Substitutions in a minibinder against a cytidyltransferase-like protein

The target was a cytidyltransferase-like domain-containing protein from the Patescibacteria group.

Target sequence: MKKTGMVFGVFDCLHEGHKYFLAEAAKQCDELFVVVATDEVVEELKGHYPERTYENRVGALKVFNARFQVLPGDEIVGSWEVFEKVRPDIVFLGYDQEAIAEELRQRKMPFLFLDAHHPERYKSSLMHLE

Starting binder sequence: MTFSREQVSRIFERYPKSRYVKRFRKKIAKADPDVDEQELADRFYESDDSPEKQAFLYLASQYPDDDQ

Here is the predicted structure of the unmutated complex.
């Protein structure tokens, strides 16, 4: 049976932190859906448009892994429409996504927090992405 | 979707330049210019659950911090 995973992100100017997270998620499922924030959502949250357009961010993701199934994030607030389009077997979260984890618990949607890049081991490499 | 005080405070602090947060800060500054950041975060949590507030929290909660 094919195991489907899902992750969420802006993924602007794809860097090593993004790639580490995505690679760890992909190891734990057969098919990974990558939900990418639209340009307008990024502008609403940050007060500026992303450096790369949605289409460019999708392109960079597919260059990194051509098997990723990329979807735009929800346009109808509170709908969780992405889960109606794709019912993943597991959601992979960063440790700063505790609010969505509580929503997933209420929906009985399995999820897993993935470890952040370990600072002591890769301290200089965290600065290389610039 | 239900958010704890800690979750709302973290979101409020993470997105200081969002359109909604800037509008909220301006509103409070007009009414009470001496409010510090902790009180402002507390008032943000306690403010009415308008459709606009819920929209902001919904969007903010879906995505991890992408700053690098």
């Amino acid at each position: 049976m094919k195991k489907t995973g899902m992750v969420f992100g802006v993924f602007d100017c794809l860097h090593e932190g993004h790639k580490y997270f995505l690679a760890e998620a992909a190891k734990q499922c057969d098919e990974l859906f990558v939900v990418v924030a639209t340009d307008e959502v990024v502008e609403e949250l940050k007060g500026h448009y992303p450096e790369r357009t949605y289409e460019n961010r999708v392109g960079a993701l597919k260059v990194f892994n051509a098997r990723f199934q990329v979807l735009p994030g929800d346009e109808i607030v509170g709908s969780w429409e992405v889960f109606e389009k794709v019912r993943p077997d597991i959601v992979f979260l960063g440790y700063d996504q505790e609010a969505i984890a509580e929503e997933l618990r209420q929906r009985k949607m399995p999820f897993l927090f993935l470890d952040a890049h370990h600072p002591e081991r890769y301290k200089s490499s965290l600065m290389h992405l610039e | 979707m239900t958010f704890s005080r800690e979750q709302v405070s973290r979101i409020f602090e993470r997105y200081p330049k969002s359109r909604y947060v800037k509008r909220f800060r301006k509103k409070i500054a007009k009414a009470d210019p001496d409010v510090d950041e902790q009180e402002l975060a507390d008032r943000f949590y306690e403010s009415d659950d308008s459709p606009e507030k819920q929209a902001f929290l919904y969007l903010a909660s879906q995505y991890p911090d992408d700053d690098q």

All structures and binding effects described here were inferred by computation, and none was measured.

1. With R10G, F56L and D67E, the binder ranked about level with the start, which remained the working design. Gly10 gave up the salt bridge to target Glu98, and Leu56 only grazed target Leu45. In the binder's tail, Glu67 paired with target Lys46 but approached the like charge of target Asp12, so gains and losses may have cancelled.

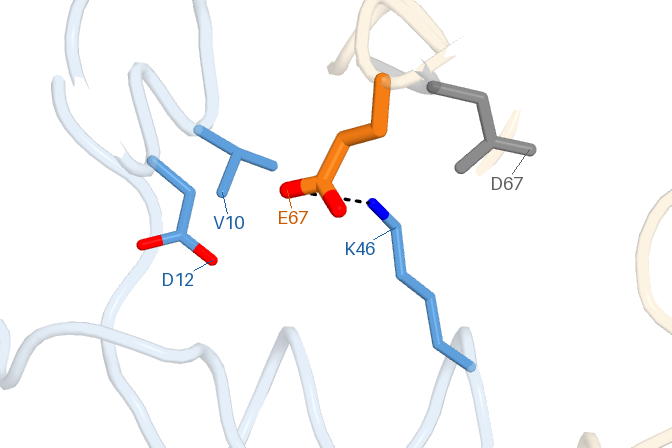
D67E beside target Val10, Asp12 and Lys46, with the old side chain gray, the new one orange and target residues blue. Throughout, dashed lines are the polar contacts of just the one model drawn; only those that persist from model to model count as bonds in the text.

2. R10K, Q62A and D65S were predicted to destabilize the complex and were discarded. Lys10 preserved the bridge to target Glu98. Ala62, in the fourth helix, kept a backbone hydrogen bond to target Gln97 but no longer reached target Trp80, while Ser65 lost the backbone bond to target Asp96. Either loss could have contributed.

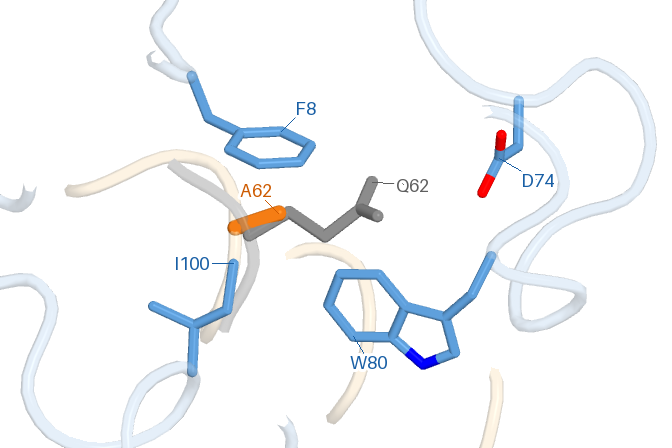
Q62A with target Phe8, Asp74, Trp80 and Ile100.

3. Under Q7E, F56N and Y63W, the modelled interface deteriorated sharply, and no reliable binding position emerged. Gln7 had rested on target Ala99, Phe56 on target Leu45, and Tyr63 on target Phe8, Gly9 and Ala37. Added polarity or bulk might disturb these largely nonpolar contacts, but the effects could not be separated.

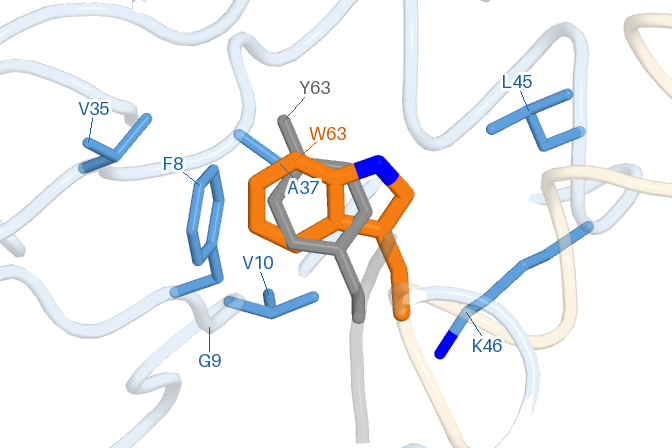
Y63W with target Phe8, Gly9, Val35 and Ala37.

4. R19H and Y58N left the ranking essentially unchanged and were not retained. At the start of the second helix, His19 replaced arginine's salt bridges to target Glu43 and Glu44 with hydrogen bonds and packing. Asn58 abandoned the tyrosine's contacts with target Val77, Gly78 and Trp80, suggesting that this ring was dispensable.

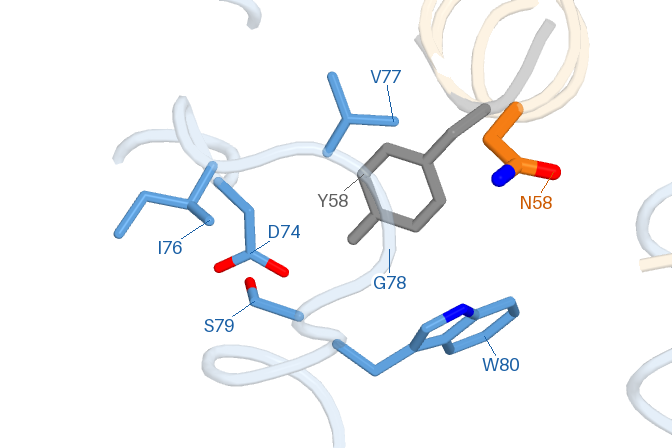
Y58N with target Val77, Gly78 and Trp80.

5. The round combining Y58Q and D66P ranked far lower, without a dependable model of the complex. Asp66 had hydrogen-bonded to target His18 and the backbone of target Asp12. Proline cannot reproduce those side-chain bonds and restricts the backbone, making it the likelier cause, since losing Tyr58 had been tolerated in round 4.

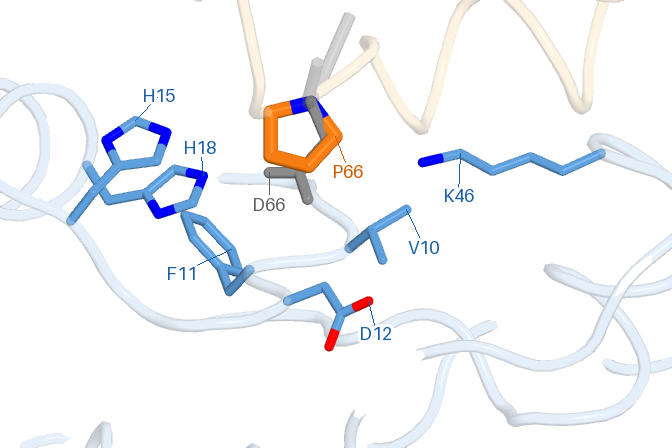
D66P with target Val10, Asp12 and His18.

6. Predicted stability held steady with F56V and Q68N, and the working design was kept. The smaller Val56 largely withdrew from target Leu45, while the terminal residue exchanged a glancing contact with target His15 for equally faint ones with target Tyr95 and Asp96. As in round 1, a smaller hydrophobic residue appeared acceptable at position 56.

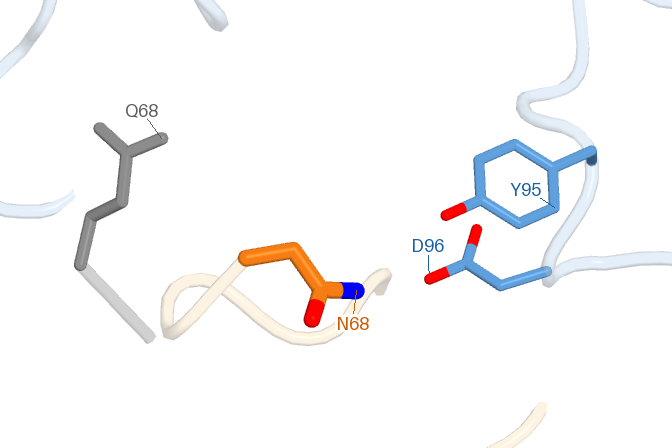
Q68N near target Tyr95 and Asp96, with the old binder laid onto the new pose.

7. Y15V, K17E and L59M were predicted to destabilize the complex greatly. In the loop after the first helix, Val15 still met target Leu45 but lost target Lys46, and Glu17 remained peripheral. Met59 kept leucine's contacts with target Val41 and Leu45 and added target Val77. Binder Arg19 also lost its bridge to target Glu44, but these changes did not clearly explain so large a decline.

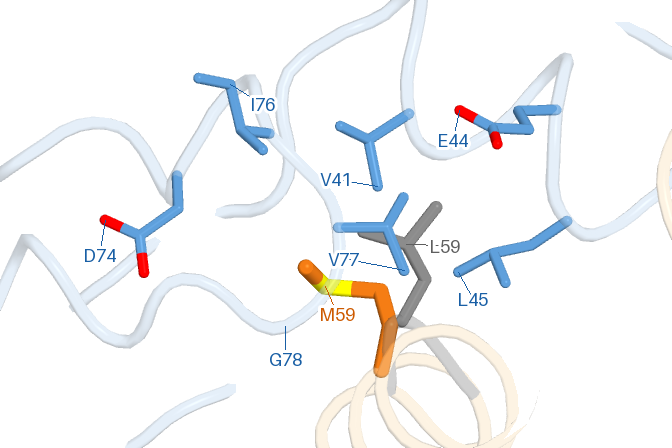
L59M with target Val41, Leu45 and Val77.

8. With Y15G and R19Y, the design ranked much lower and could not be placed reliably on the target. Glycine removed the ring that had covered target Leu45 and Lys46, and tyrosine removed the charge facing target Glu43 and Glu44. Together with round 7, this hinted that position 15 needed a large side chain.

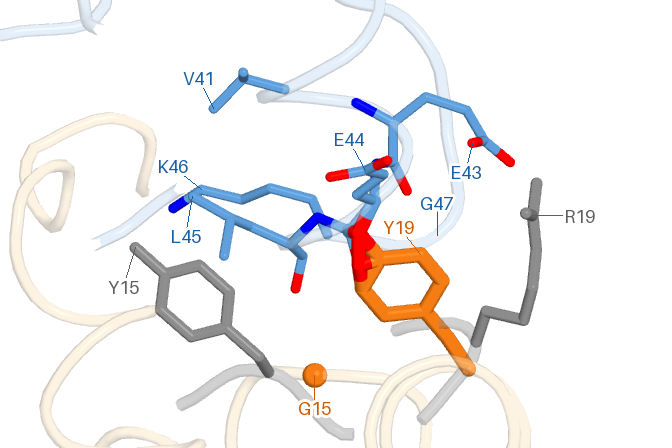
R19Y and Y15G with target Glu43, Glu44, Leu45 and Lys46.

9. S18Q, R19L and Q68F caused the modelled interface to deteriorate severely, leaving its geometry uncertain. Ser18 had fitted against target Leu45, whereas Gln68 had scarcely participated. Unlike the tolerated histidine, Leu19 offered no polar group to target Glu43 and Glu44, which was one possible source of the decline.

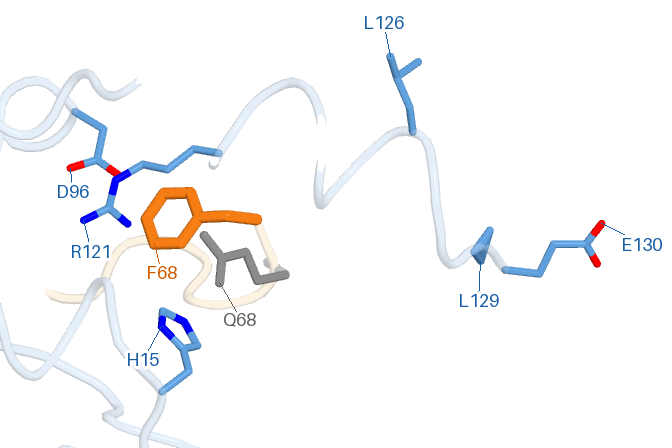
Q68F with target His15, Asp96 and Arg121.

10. A large predicted destabilization followed S18M, Y58N and S61M, again without a trustworthy complex. Because Asn58 had been tolerated, suspicion fell on the methionines. Their long side chains may have crowded the spaces that Ser18 occupied beside target Leu45 and Ser61 beside target Ala99 and Ile100.

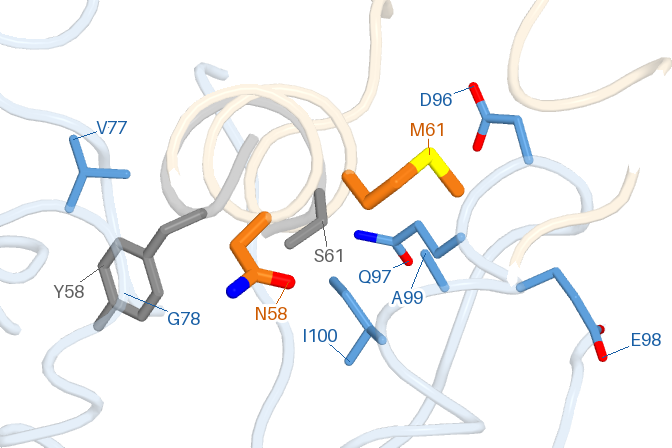
Y58N and S61M with target Val77, Gly78, Ala99 and Ile100.

11. The variant carrying Q62A and D67M ranked alongside the working design and did not replace it. Ala62 again lost target Trp80, while Met67 gained a backbone hydrogen bond to target Asp96, and binder Asp65 paired with target Lys46. Unless these gains masked a cost, alanine alone probably did not account for round 2.

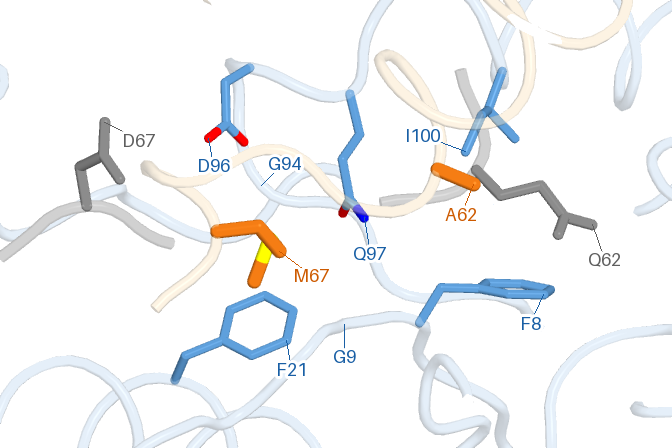
Q62A and D67M with target Phe8, Asp96, Gln97 and Ile100.

12. Y15F and K17Y ranked lower and were set aside. Phe15 still lay against target Leu45 and Lys46, and Tyr17, like the lysine, only brushed target residues 45 to 47. The contacts did not reveal whether the missing hydroxyl or the added ring was responsible.

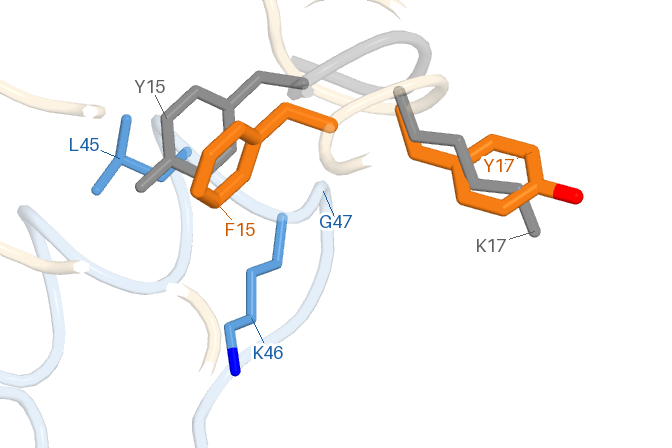
Y15F and K17Y with target Leu45, Lys46 and Gly47.

13. On introducing R14H, F56Y and S61L, the modelled interface deteriorated drastically, and no credible arrangement was found. Histidine, shorter and mostly neutral, was a poor substitute for arginine's bridge to target Asp96. Tyr56 added a hydroxyl near target Leu45, and Leu61, like the earlier methionine, enlarged a serine beside target Ala99 and Ile100. Any of these might have contributed.

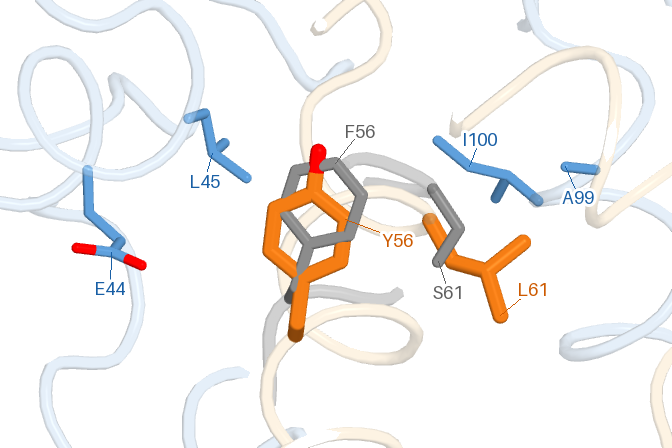
S61L and F56Y with target Glu44, Leu45, Ala99 and Ile100.

14. K17G and Y58Q were predicted to stabilize the complex, and both entered the working design. Gly17 remained close to target Lys46 and Gly47, and Gln58 retained only target Gly78 of the tyrosine's partners. Binder Met1 gained target Ile100, and binder Leu59 gained target Glu44. Reduced bulk and a more flexible loop may have let the binder settle differently.

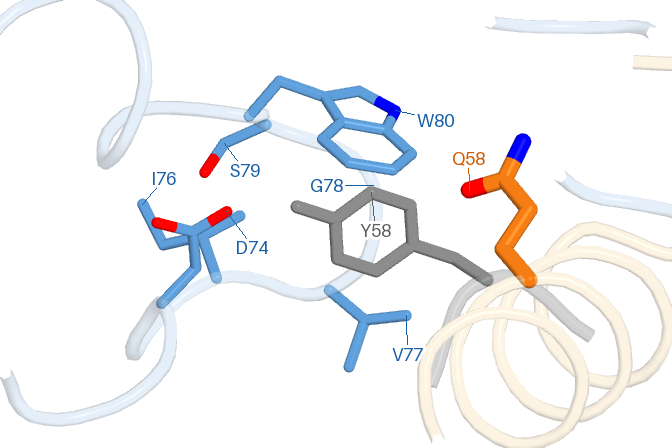
Y58Q with target Val77, Gly78 and Trp80.

15. R14L, Y63W and Q68E ranked far below the new working design. Leu14 forfeited the bridge to target Asp96, and Glu68 made no lasting contact. Trp63 extended its reach to target Val35, Val36, Val41, Leu45 and Gly73, but binder Asp66 lost its hold on target Val10 and Phe11. The larger ring may have displaced the tail, although its effect was not isolated.

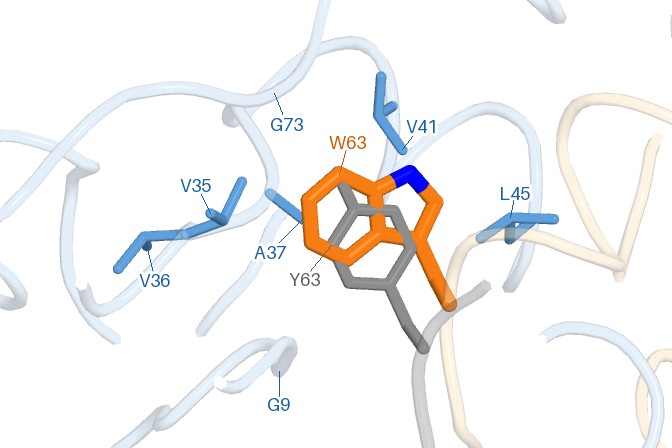
Y63W with target Gly9, Val35, Ala37, Val41 and Gly73.

16. Y63F and P64T made no appreciable difference to predicted stability and were not carried forward. Phe63 preserved the packing on target Phe8, Gly9 and Ala37, suggesting that the ring mattered more than its hydroxyl. Thr64 hydrogen-bonded to target Asp96 and the backbone of target Phe8 and Val10, but binder Asp66 lost its bonds to the backbone of target Phe11 and Asp12, perhaps offsetting the gain.

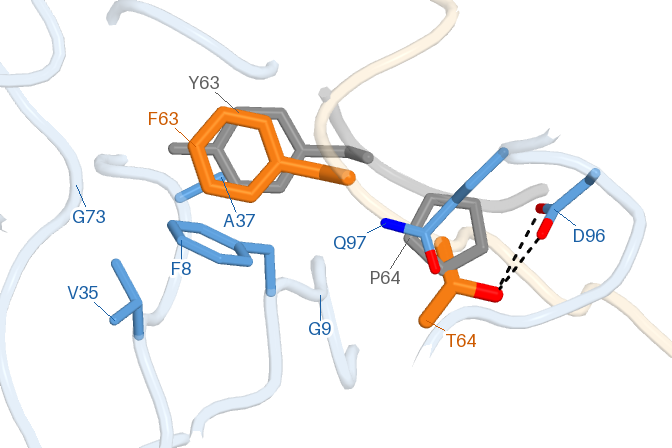
Y63F and P64T with target Phe8, Gly9, Ala37, Asp96 and Gln97.

17. With S18N, A55R and Q62F, the modelled interface improved, and all were adopted. Asn18 hydrogen-bonded to the backbone of target Glu44 and Leu45, which serine had only skirted. Arg55, in the fourth helix, reached target Val77 and formed a salt bridge with target Glu44. Phe62 kept glutamine's contacts and added target Val77 and Ile100, plausibly filling a hydrophobic recess. Each change was chemically suitable, though none was tested alone.

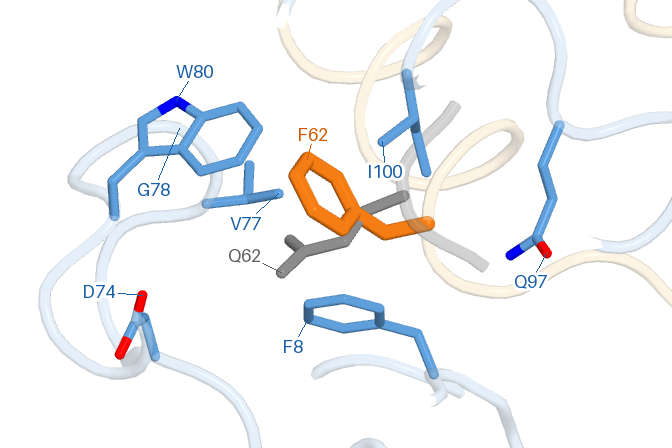
Q62F with target Phe8, Val77, Trp80, Gln97 and Ile100.

18. R19I and D66E were predicted to destabilize the complex and were rejected. Arg19 had by then only grazed target Glu43 and Glu44, and isoleucine lost even that contact. The previously loose residue 66 gained a backbone bond to target His15. Binder Arg55 and Gln58 both slipped off target Val77, which may explain the decline.

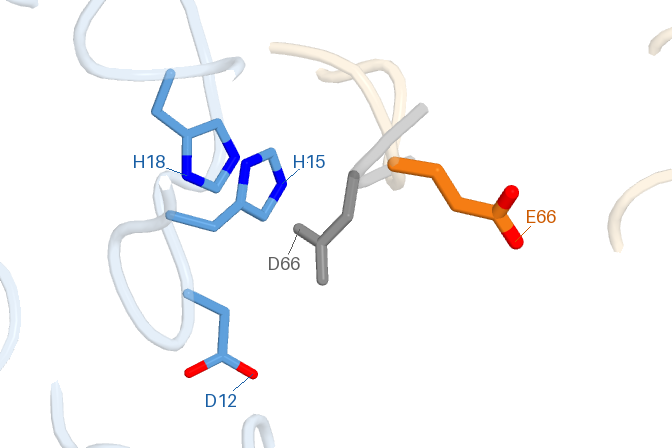
D66E with target Asp12, His15 and His18.

19. L59I and P64E ranked higher and joined the working design. Ile59 kept leucine's contacts with target Glu44, Leu45 and Val77. Glu64 lost proline's packing on target Gln97 and sat near the like charge of target Asp96, normally an unfavorable pairing. However, binder Arg10 now formed a salt bridge and a hydrogen bond with that aspartate, so the benefit may have been indirect.

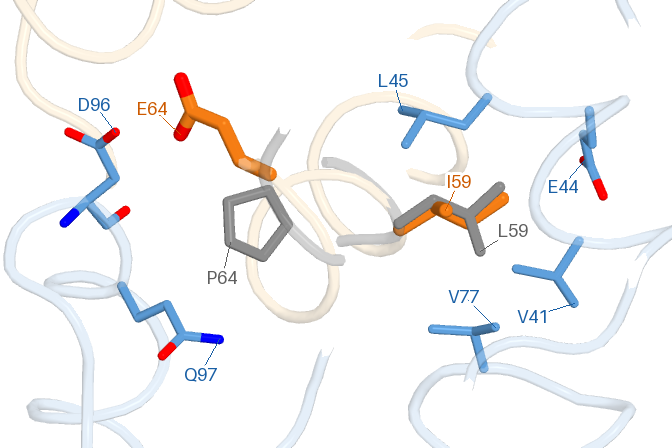
L59I and P64E with target Glu44, Leu45, Val77 and Asp96.

The best design carried K17G, S18N, A55R, Y58Q, L59I, Q62F and P64E. It ranked far higher than the start, and its interface was predicted with confidence.

Final binder sequence: MTFSREQVSRIFERYPGNRYVKRFRKKIAKADPDVDEQELADRFYESDDSPEKQRFLQIASFYEDDDQ

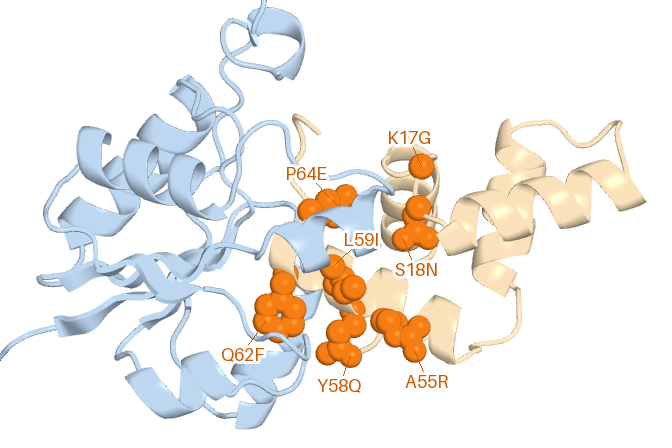
The final complex, with the target pale blue, the binder pale orange and side chains that differ from the start as orange spheres.

Overall, the predictions favored a hydrophobic center on the binder's fourth helix: phenylalanine at 62 against target Phe8, Val77, Trp80 and Ile100, tyrosine or phenylalanine at 63 over target Gly9 and Ala37, and a branched aliphatic residue at 59 against target Leu45 and Val77. Around it, they favored arginines at binder positions 10, 14 and 55 facing target Glu98, Asp96 and Glu44. The binder loop beside target residues 44 to 47 fared best with Tyr15, Gly17 and a hydrogen-bonding Asn18, and glutamine sufficed at binder position 58.

The features to avoid were less certain, because substitutions always came in groups. Lower-ranking binders repeatedly had tryptophan at 63, bulk at 61, long side chains at 18, hydrophobic residues at 19, or replacements of Arg14, Tyr15 or Asp66.